Mutating a nanobody against a Streptococcus phage protein

The target was a phage protein from Streptococcus, possibly a single domain of it: MKNRIIDVFKVVNCLLVITVENPDFEDLRVNQFVKIGDKKYRVRSVPMIHSTPPQSVLNRDTFTIDYTDDEWLDKEAVFTTN

The starting nanobody, numbered sequentially along its chain, was: QVQLVESGGGLVQAGGSLRLSCAASGSISSYQIMGWYRQAPGKQRELVATINTPGRTYYADSVKGRFTISRDNAKNTVYLQMNSLKPEDTAVYYCRHLLVTEEDMPVYWGQGTQVTVSS

A model of the two together, with the target as the first chain:
């Protein structure tokens, strides 16, 4: 399963931090949409490299969305452009 | 400006143990995820283990039961205890520190420490 959600952390009254295994979103941008189950969420932030060895990739496996009470563990995250 | 200093790598026989350390310095006051990644020659960098601010952990399947990630909050240091080492664990191990703010997610990498497991 691509982008299987393995961790969800609430940042109080603000956002959710979502970590996946088998990520496929190296070119994910802020404000793209992610579908989890039957719901769609706007990507709020993505990792930005501030230090790295040469040839290092972002190793993006984490993104944020606005806070919600929905349950996501073990679900697939599917990124869209709409 | 976060700086990461890794230590504890080296040469060890199969079945042996090593403990890696990653000390973070600089101004850190937000939610964070610290972890270890590794890269063997000719392969892509892969996740090994992570620990977040509340202490929740994740492990790659290949290391579950053998590796333990832990943290000392007072020293802002993360550790990777590696037991029952195999030749397949040979790689450069990189510490990664990911901060989460309301606006962005800056990522910092260490320079890496070599772990070599001989058969």
């Amino acid at each position: 399963m691509k982008n299987r959600i393995i961790d969800v952390f609430k940042v109080v009254n603000c956002l959710l931090v979502i970590t996946v295994e088998n990520p496929d979103f190296e070119d994910l941008r802020v404000n793209q949409f992610v579908k989890i189950g039957d719901k769609k969420y706007r990507v709020r932030s993505v990792p930005m490299i501030h230090s790295t060895p040469p040839q290092s990739v972002l190793n993006r496996d984490t993104f944020t969305i606005d806070y919600t009470d929905d349950e996501w563990l073990d679900k697939e995250a599917v990124f869209t452009t709409n | 400006q976060v700086q990461l200093v890794e230590s504890g790598g080296g040469l060890v026989q199969a079945g042996g143990s090593l403990r890696l350390s990653c000390a973070a310095s600089g101004s850190i006051s937000s939610y964070q995820i610290m972890g270890w990644y590794r890269q063997a020659p000719g392969k892509q960098r892969e996740l090994v283990a992570t620990i977040n601010t509340p202490g929740r952990t994740y492990y790659a399947d290949s290391v579950k039961g053998r590796f333990t990630i832990s943290r000392d909050n007072a020293k802002n240091t993360v550790y990777l205890q590696m037991n029952s080492l195999k030749p397949e664990d040979t790689a450069v191990y990189y510490c990664r520190h990911l901060l989460v703010t309301e606006e962005d997610m800056p990522v910092y990498w260490g320079q890496g420490t070599q772990v070599t497991v001989s058969s």

All structures and outcomes here came from a prediction model, not from measurement, and real binding may differ.

Round 1 combined R56Y in the binder's CDR2 loop with E102Q in CDR3. R56 had formed a salt bridge with the target's D7, and E102 had rested against its C14. The pair underperformed in silico, so the starting design remained the reference. Y56 only grazed D7, and Q102 had no lasting contact. Losing the charge pair probably hurt, though either mutation could have contributed.

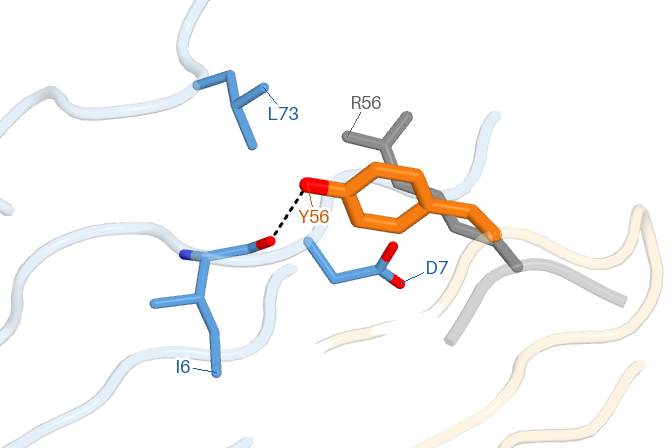
R56Y is shown near I6, D7 and L73, with the old side chain gray, the new one orange and target residues blue. Dashes in these pictures mark polar contacts in a single prediction; a bond that most other predictions lack is treated as absent in the text.

Round 2 tried S30I in CDR1, where serine had made no steady contact. It came out ahead in the prediction and became the reference. I30 lay against the target's V11 and L15, a nonpolar patch that likely suited isoleucine better than a small polar residue. The gain came despite lost binder contacts elsewhere, including R96's salt bridge to the target's D61.

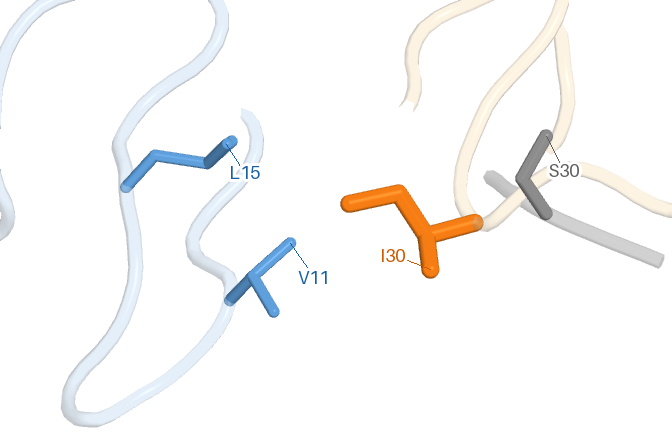
S30I is shown with target residues V11 and L15.

In round 3, P106M replaced a CDR3 proline that had leaned on the target's H50. This was expected to reduce affinity and was set aside. M106 touched both M48 and H50 on the target, and the binder's Y37 gained a hydrogen bond to D61, but I30 left V11 and L15. Rearrangement in CDR1 may have outweighed the local gain.

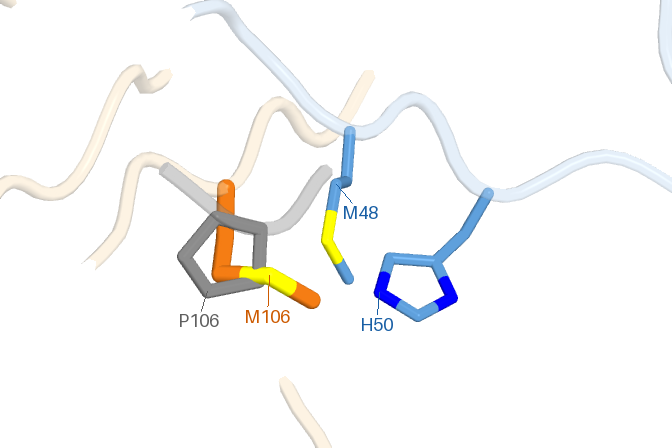
P106M is shown with target residues M48 and H50.

Round 4 introduced R96P at the base of CDR3, where the reference's arginine only brushed the target's N59. The variant fell far behind in the prediction and was dropped. The model could not place it reliably. Proline lacks a backbone NH and may have distorted the strand leading into the loop.

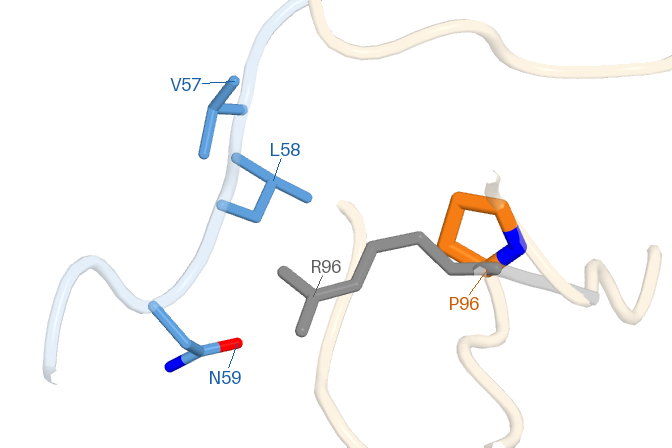
R96P, laid onto the earlier pose, is shown with target residues V57, L58 and N59.

Round 5 tested I33T in CDR1, at a residue that had scarcely reached the target's T62. It underperformed badly in silico and was discarded. No dependable binding arrangement emerged. The slight contact did not explain so large a loss, but the position may have needed more nonpolar bulk than threonine offered.

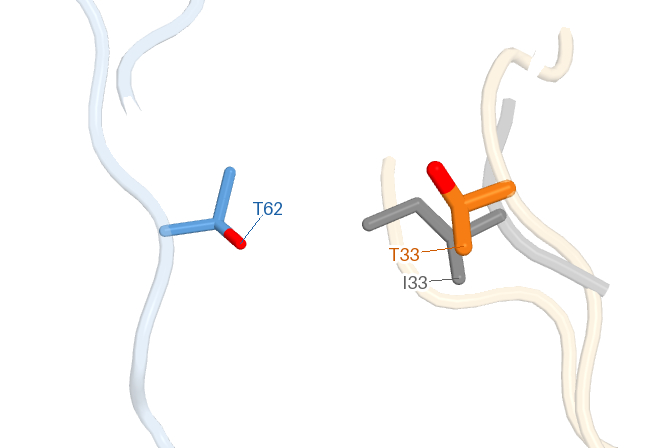
I33T, laid onto the earlier pose, is shown with target residue T62.

Round 6 paired R96W with E102N. R96 had been at the edge of the target's N59, while E102 had touched C14 and made a backbone hydrogen bond with the target's R44. Predicted affinity dropped sharply, and the reference stood. The complex was too uncertain to interpret, and the effects of removing these charged residues could not be separated.

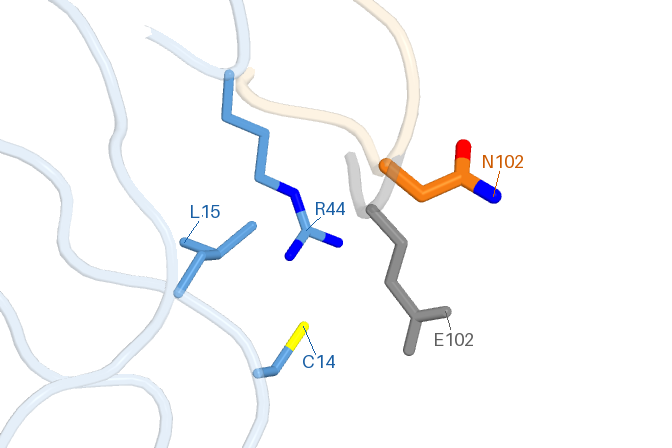
E102N, laid onto the earlier pose, is shown with target residues C14, L15 and R44.

Round 7 made E102Y alone, changing the same glutamate beside the target's C14 and R44. The design came out far behind in the prediction and was not kept. Again the model found no convincing placement. Every replacement tried here had removed the negative charge, so glutamate may have helped by complementing R44 or by supporting the loop's shape.

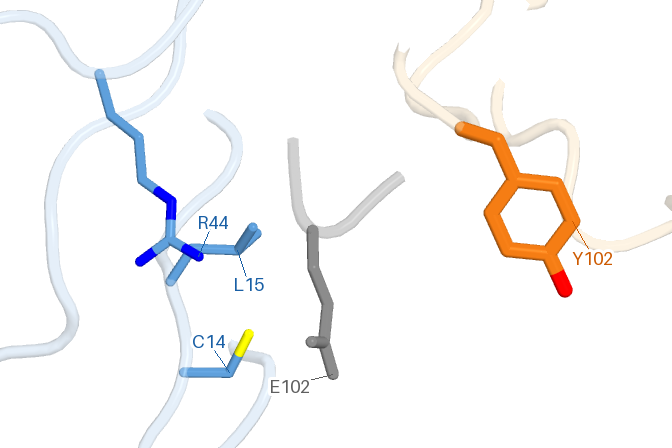
E102Y, laid onto the earlier pose, is shown with target residues C14, L15 and R44.

Round 8 brought together I33L and P106M, replacing the isoleucine near the target's T62 and the proline against H50. The pair strongly outperformed the reference in silico and took its place. The binder shifted, setting L33 against the target's D7 and T19 while M106 stayed on H50. The binder's I30 moved from V11 and L15 to F9, its Y31 hydrogen-bonded to D7, and its Y37 to D61. Because P106M alone had lost ground, leucine made the difference, at least alongside M106. Branching farther from the backbone than isoleucine, it probably fitted the target's strands better.

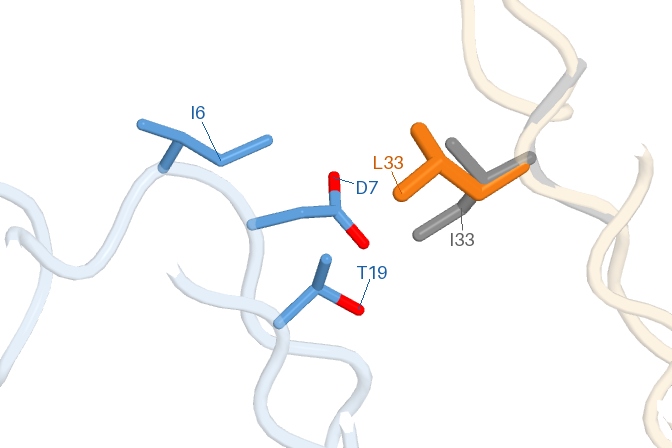
I33L is shown with target residues I6, D7 and T19, with the old binder laid onto the new pose.

Round 9 tried M106Y at the methionine lying on the target's H50. The prediction was about level, and methionine stayed. Y106 rested on the target's M48 instead, apparently trading one contact for another of similar value.

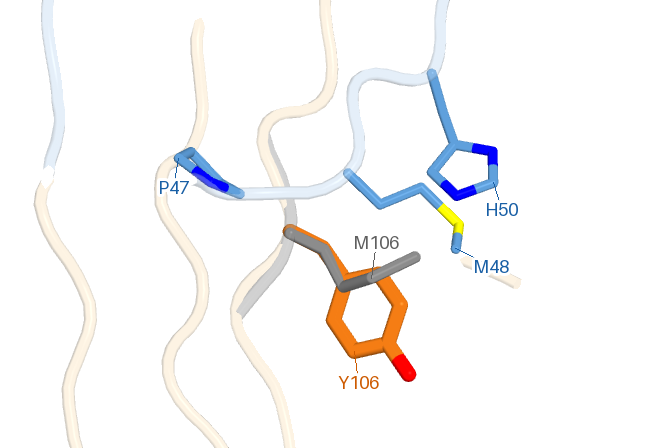
M106Y is shown with target residues P47, M48 and H50.

In round 10, T57I altered a CDR2 threonine with no regular partner on the target. Expected affinity was essentially unchanged, as was the reference. Isoleucine found no partner either, so its added nonpolar surface presumably had nothing to cover.

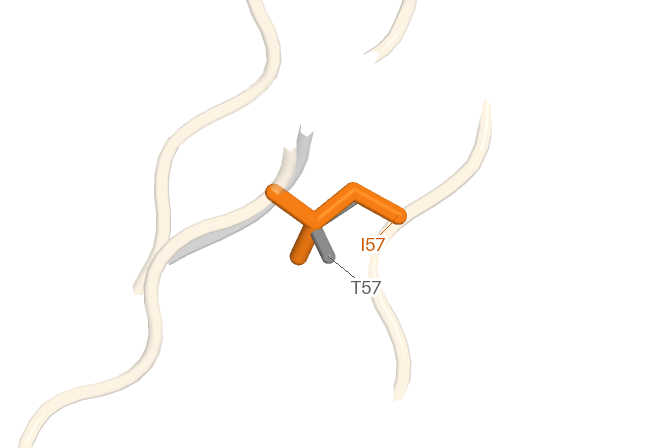
T57I is shown, with no target residue near enough to draw.

Round 11 made Y31R in CDR1, where tyrosine had hydrogen-bonded to the target's D7 and lain against F9. A large reduction in affinity was predicted, and the mutation was rejected. R31 made no stable contact, even though arginine can pair with aspartate. The binder shifted, its Q32 and L33 took over F9, and L33 left D7 and T19. Tyrosine's combination of ring and hydroxyl seemed to have helped hold CDR1 in position.

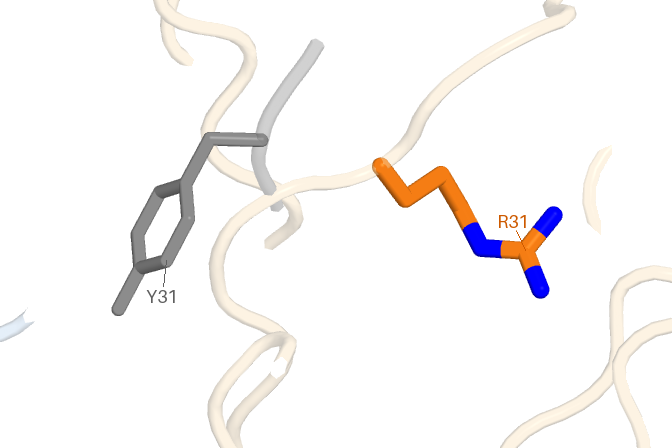
Y31R is shown with the old binder laid onto the new pose and no target residue near enough to draw.

Round 12 combined Y31W, at the tyrosine engaging the target's D7 and F9, with Y108A, at a CDR3 tyrosine against H50. The variant underperformed in silico and was left behind. Neither new residue held a contact, and CDR1 rearranged as it had with R31. That repetition suggested that an aromatic ring alone could not replace Y31, although losing the Y108 ring may also have mattered.

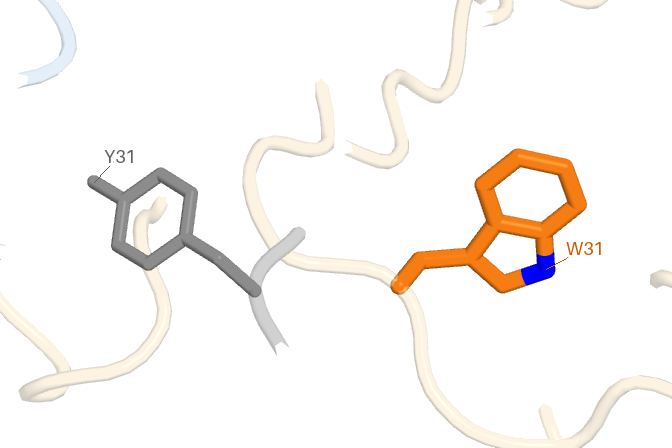
Y31W is shown with the old binder laid onto the new pose and no target residue near enough to draw.

Round 13 joined M34I in CDR1 with V107L in CDR3. M34 had no steady target contact, whereas V107 had touched the target's P47 and formed backbone-to-backbone hydrogen bonds with M48 and H50. Together they were expected to enhance affinity, and this design became the reference. L107 preserved those interactions and also reached I49, while the binder's W109 gained the target's V57 and some contacts elsewhere lapsed. Fuller packing beside the paired backbones was a plausible reason, but I34, though still off the interface, could have helped indirectly.

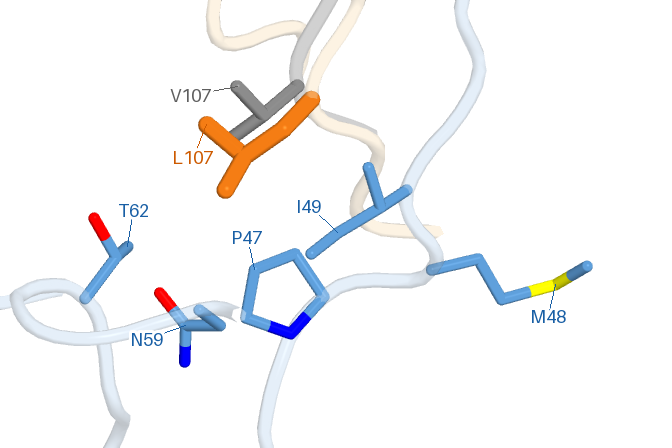
V107L is shown with target residues P47, M48, I49, N59 and T62.

Round 14 tested R56M with R96Y. R56 had a salt bridge to the target's D7, a hydrogen bond to the I6 backbone and a contact with L73, and R96 by now had regained its salt bridge to D61. The prediction put this pair far behind, so both arginines stayed. No trustworthy complex was obtained. Neither replacement could balance an aspartate's charge, a likely cost that could not be divided between the sites.

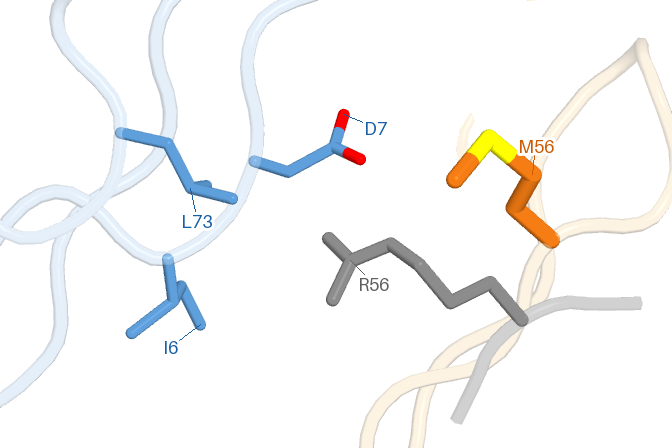
R56M is shown with target residues I6, D7 and L73.

Round 15 made L107F and Y108F. L107 had lain on the target's P47 and I49 while pairing with its backbone, and Y108 had covered H50. The design underperformed by a wide margin in silico and was not adopted. Those contacts survived, and F107 added the target's N59 and T62, but the binder's I30 and Y31 lost F9, and Y31 also lost D7. The bulkier residue at 107 may have pulled CDR1 out of place, though Y108F was not tested separately.

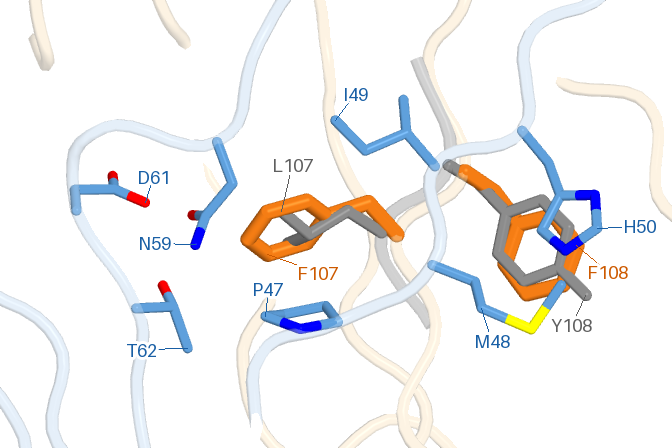
L107F and Y108F are shown with target residues P47, M48, I49, H50, N59, D61 and T62.

Round 16 changed CDR2 with R56N and Y58K. R56 had engaged the target's I6, D7 and L73, while Y58 had touched I6 and E21 and hydrogen-bonded to the latter. Affinity was expected to fall steeply, and the reference held. N56 lost its hold on the target. K58 kept I6 but sat near the target's positively charged R4 instead of pairing with E21. The missing salt bridge and the repulsion probably both contributed.

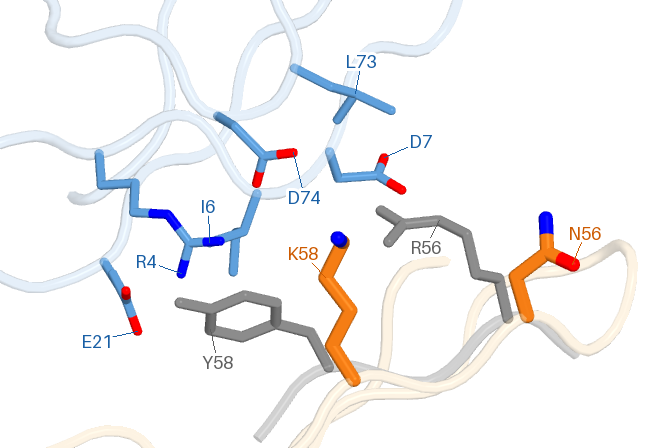
Y58K and R56N are shown with target residues R4, I6, D7, E21, L73 and D74.

In round 17, Y31I replaced the tyrosine on the target's D7 and F9, and M106L replaced the methionine on H50. They came out well behind in the prediction, a large loss, and neither was retained. The model could not settle on a binding mode. Since position 106 had tolerated tyrosine and position 31 had tolerated no change, Y31I was the likelier cause, but this was not isolated.

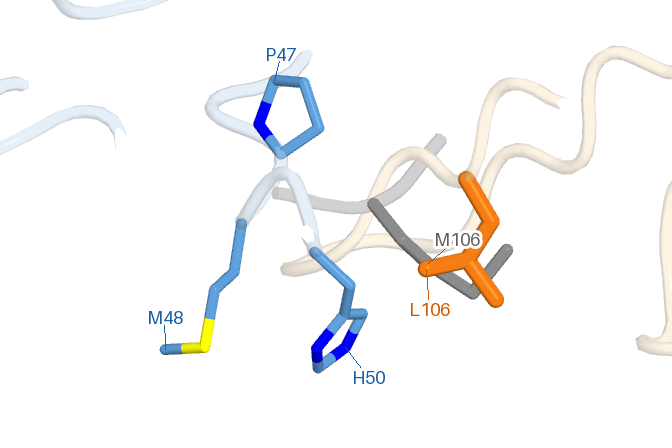
M106L is shown with target residues P47, M48 and H50.

Round 18 paired Y58H with L107Y, changing the tyrosine on the target's I6 and E21 and the leucine on P47 and I49. The reference outperformed this variant in silico and was kept. H58 still touched I6 and hydrogen-bonded to E21, but no longer lay against E21. Y107 added hydrogen bonds to the target's D61 and T62, while the binder's V100 lost V17 and its W109 lost S51 and the backbone bond to H50. As with phenylalanine, a ring at 107 may have gained local contacts at the expense of others, although H58 could have shared the blame.

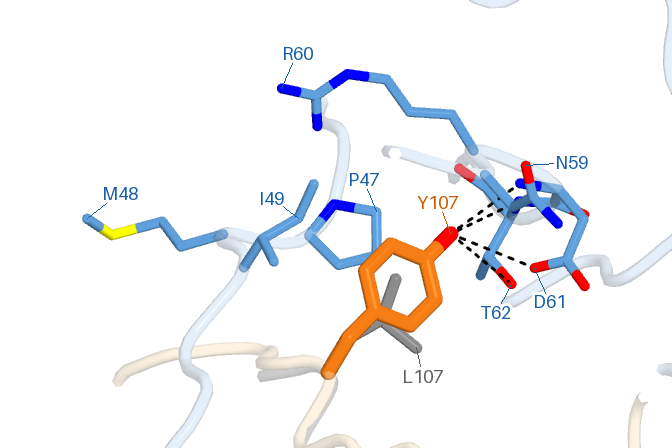
L107Y is shown with target residues P47, M48, I49, N59, R60, D61 and T62.

The best design overall came from round 13 and carried S30I, I33L, M34I, P106M and V107L. It came out far ahead of the start in the prediction, with a confidently modelled interface: QVQLVESGGGLVQAGGSLRLSCAASGSISIYQLIGWYRQAPGKQRELVATINTPGRTYYADSVKGRFTISRDNAKNTVYLQMNSLKPEDTAVYYCRHLLVTEEDMMLYWGQGTQVTVSS

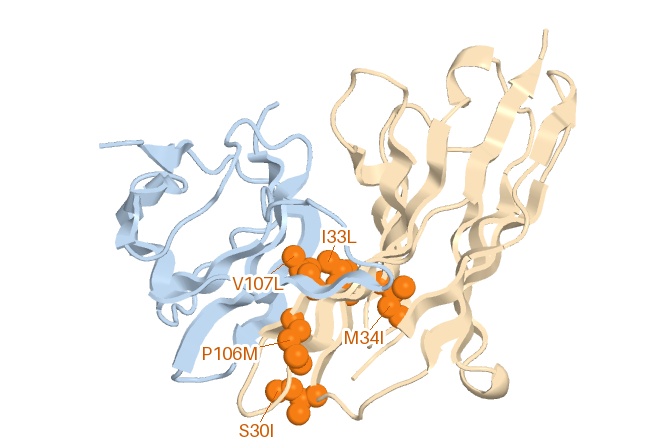
The final complex is shown with the target pale blue, the binder pale orange and side chains differing from the start as orange spheres.

The predictions favored a binder whose CDR3 and adjoining framework paired with the target's backbone at M48 and H50, through M105, L107 and W109. Beside that strand, a medium-sized aliphatic residue at binder position 107 suited the target's P47 and I49, and position 106 accepted methionine or tyrosine. In CDR1, they favored nonpolar I30 on the target's F9, tyrosine at 31 to engage both F9 and D7, and leucine at 33 against D7 and T19.

The target's acidic residues were best met in the models by the binder's R56 at D7, R96 and Y37 at D61, and Y58 at E21. The predictions argued against replacing those arginines, Y31 or E102, although E102 had no contact in the final model. They also disfavored threonine at 33 and, with less certainty because the mutations came in pairs, aromatic rings at 107 and a positive charge at 58 beside the target's R4. Added contacts tended to help only when the design as a whole kept both CDR1 and CDR3 well seated.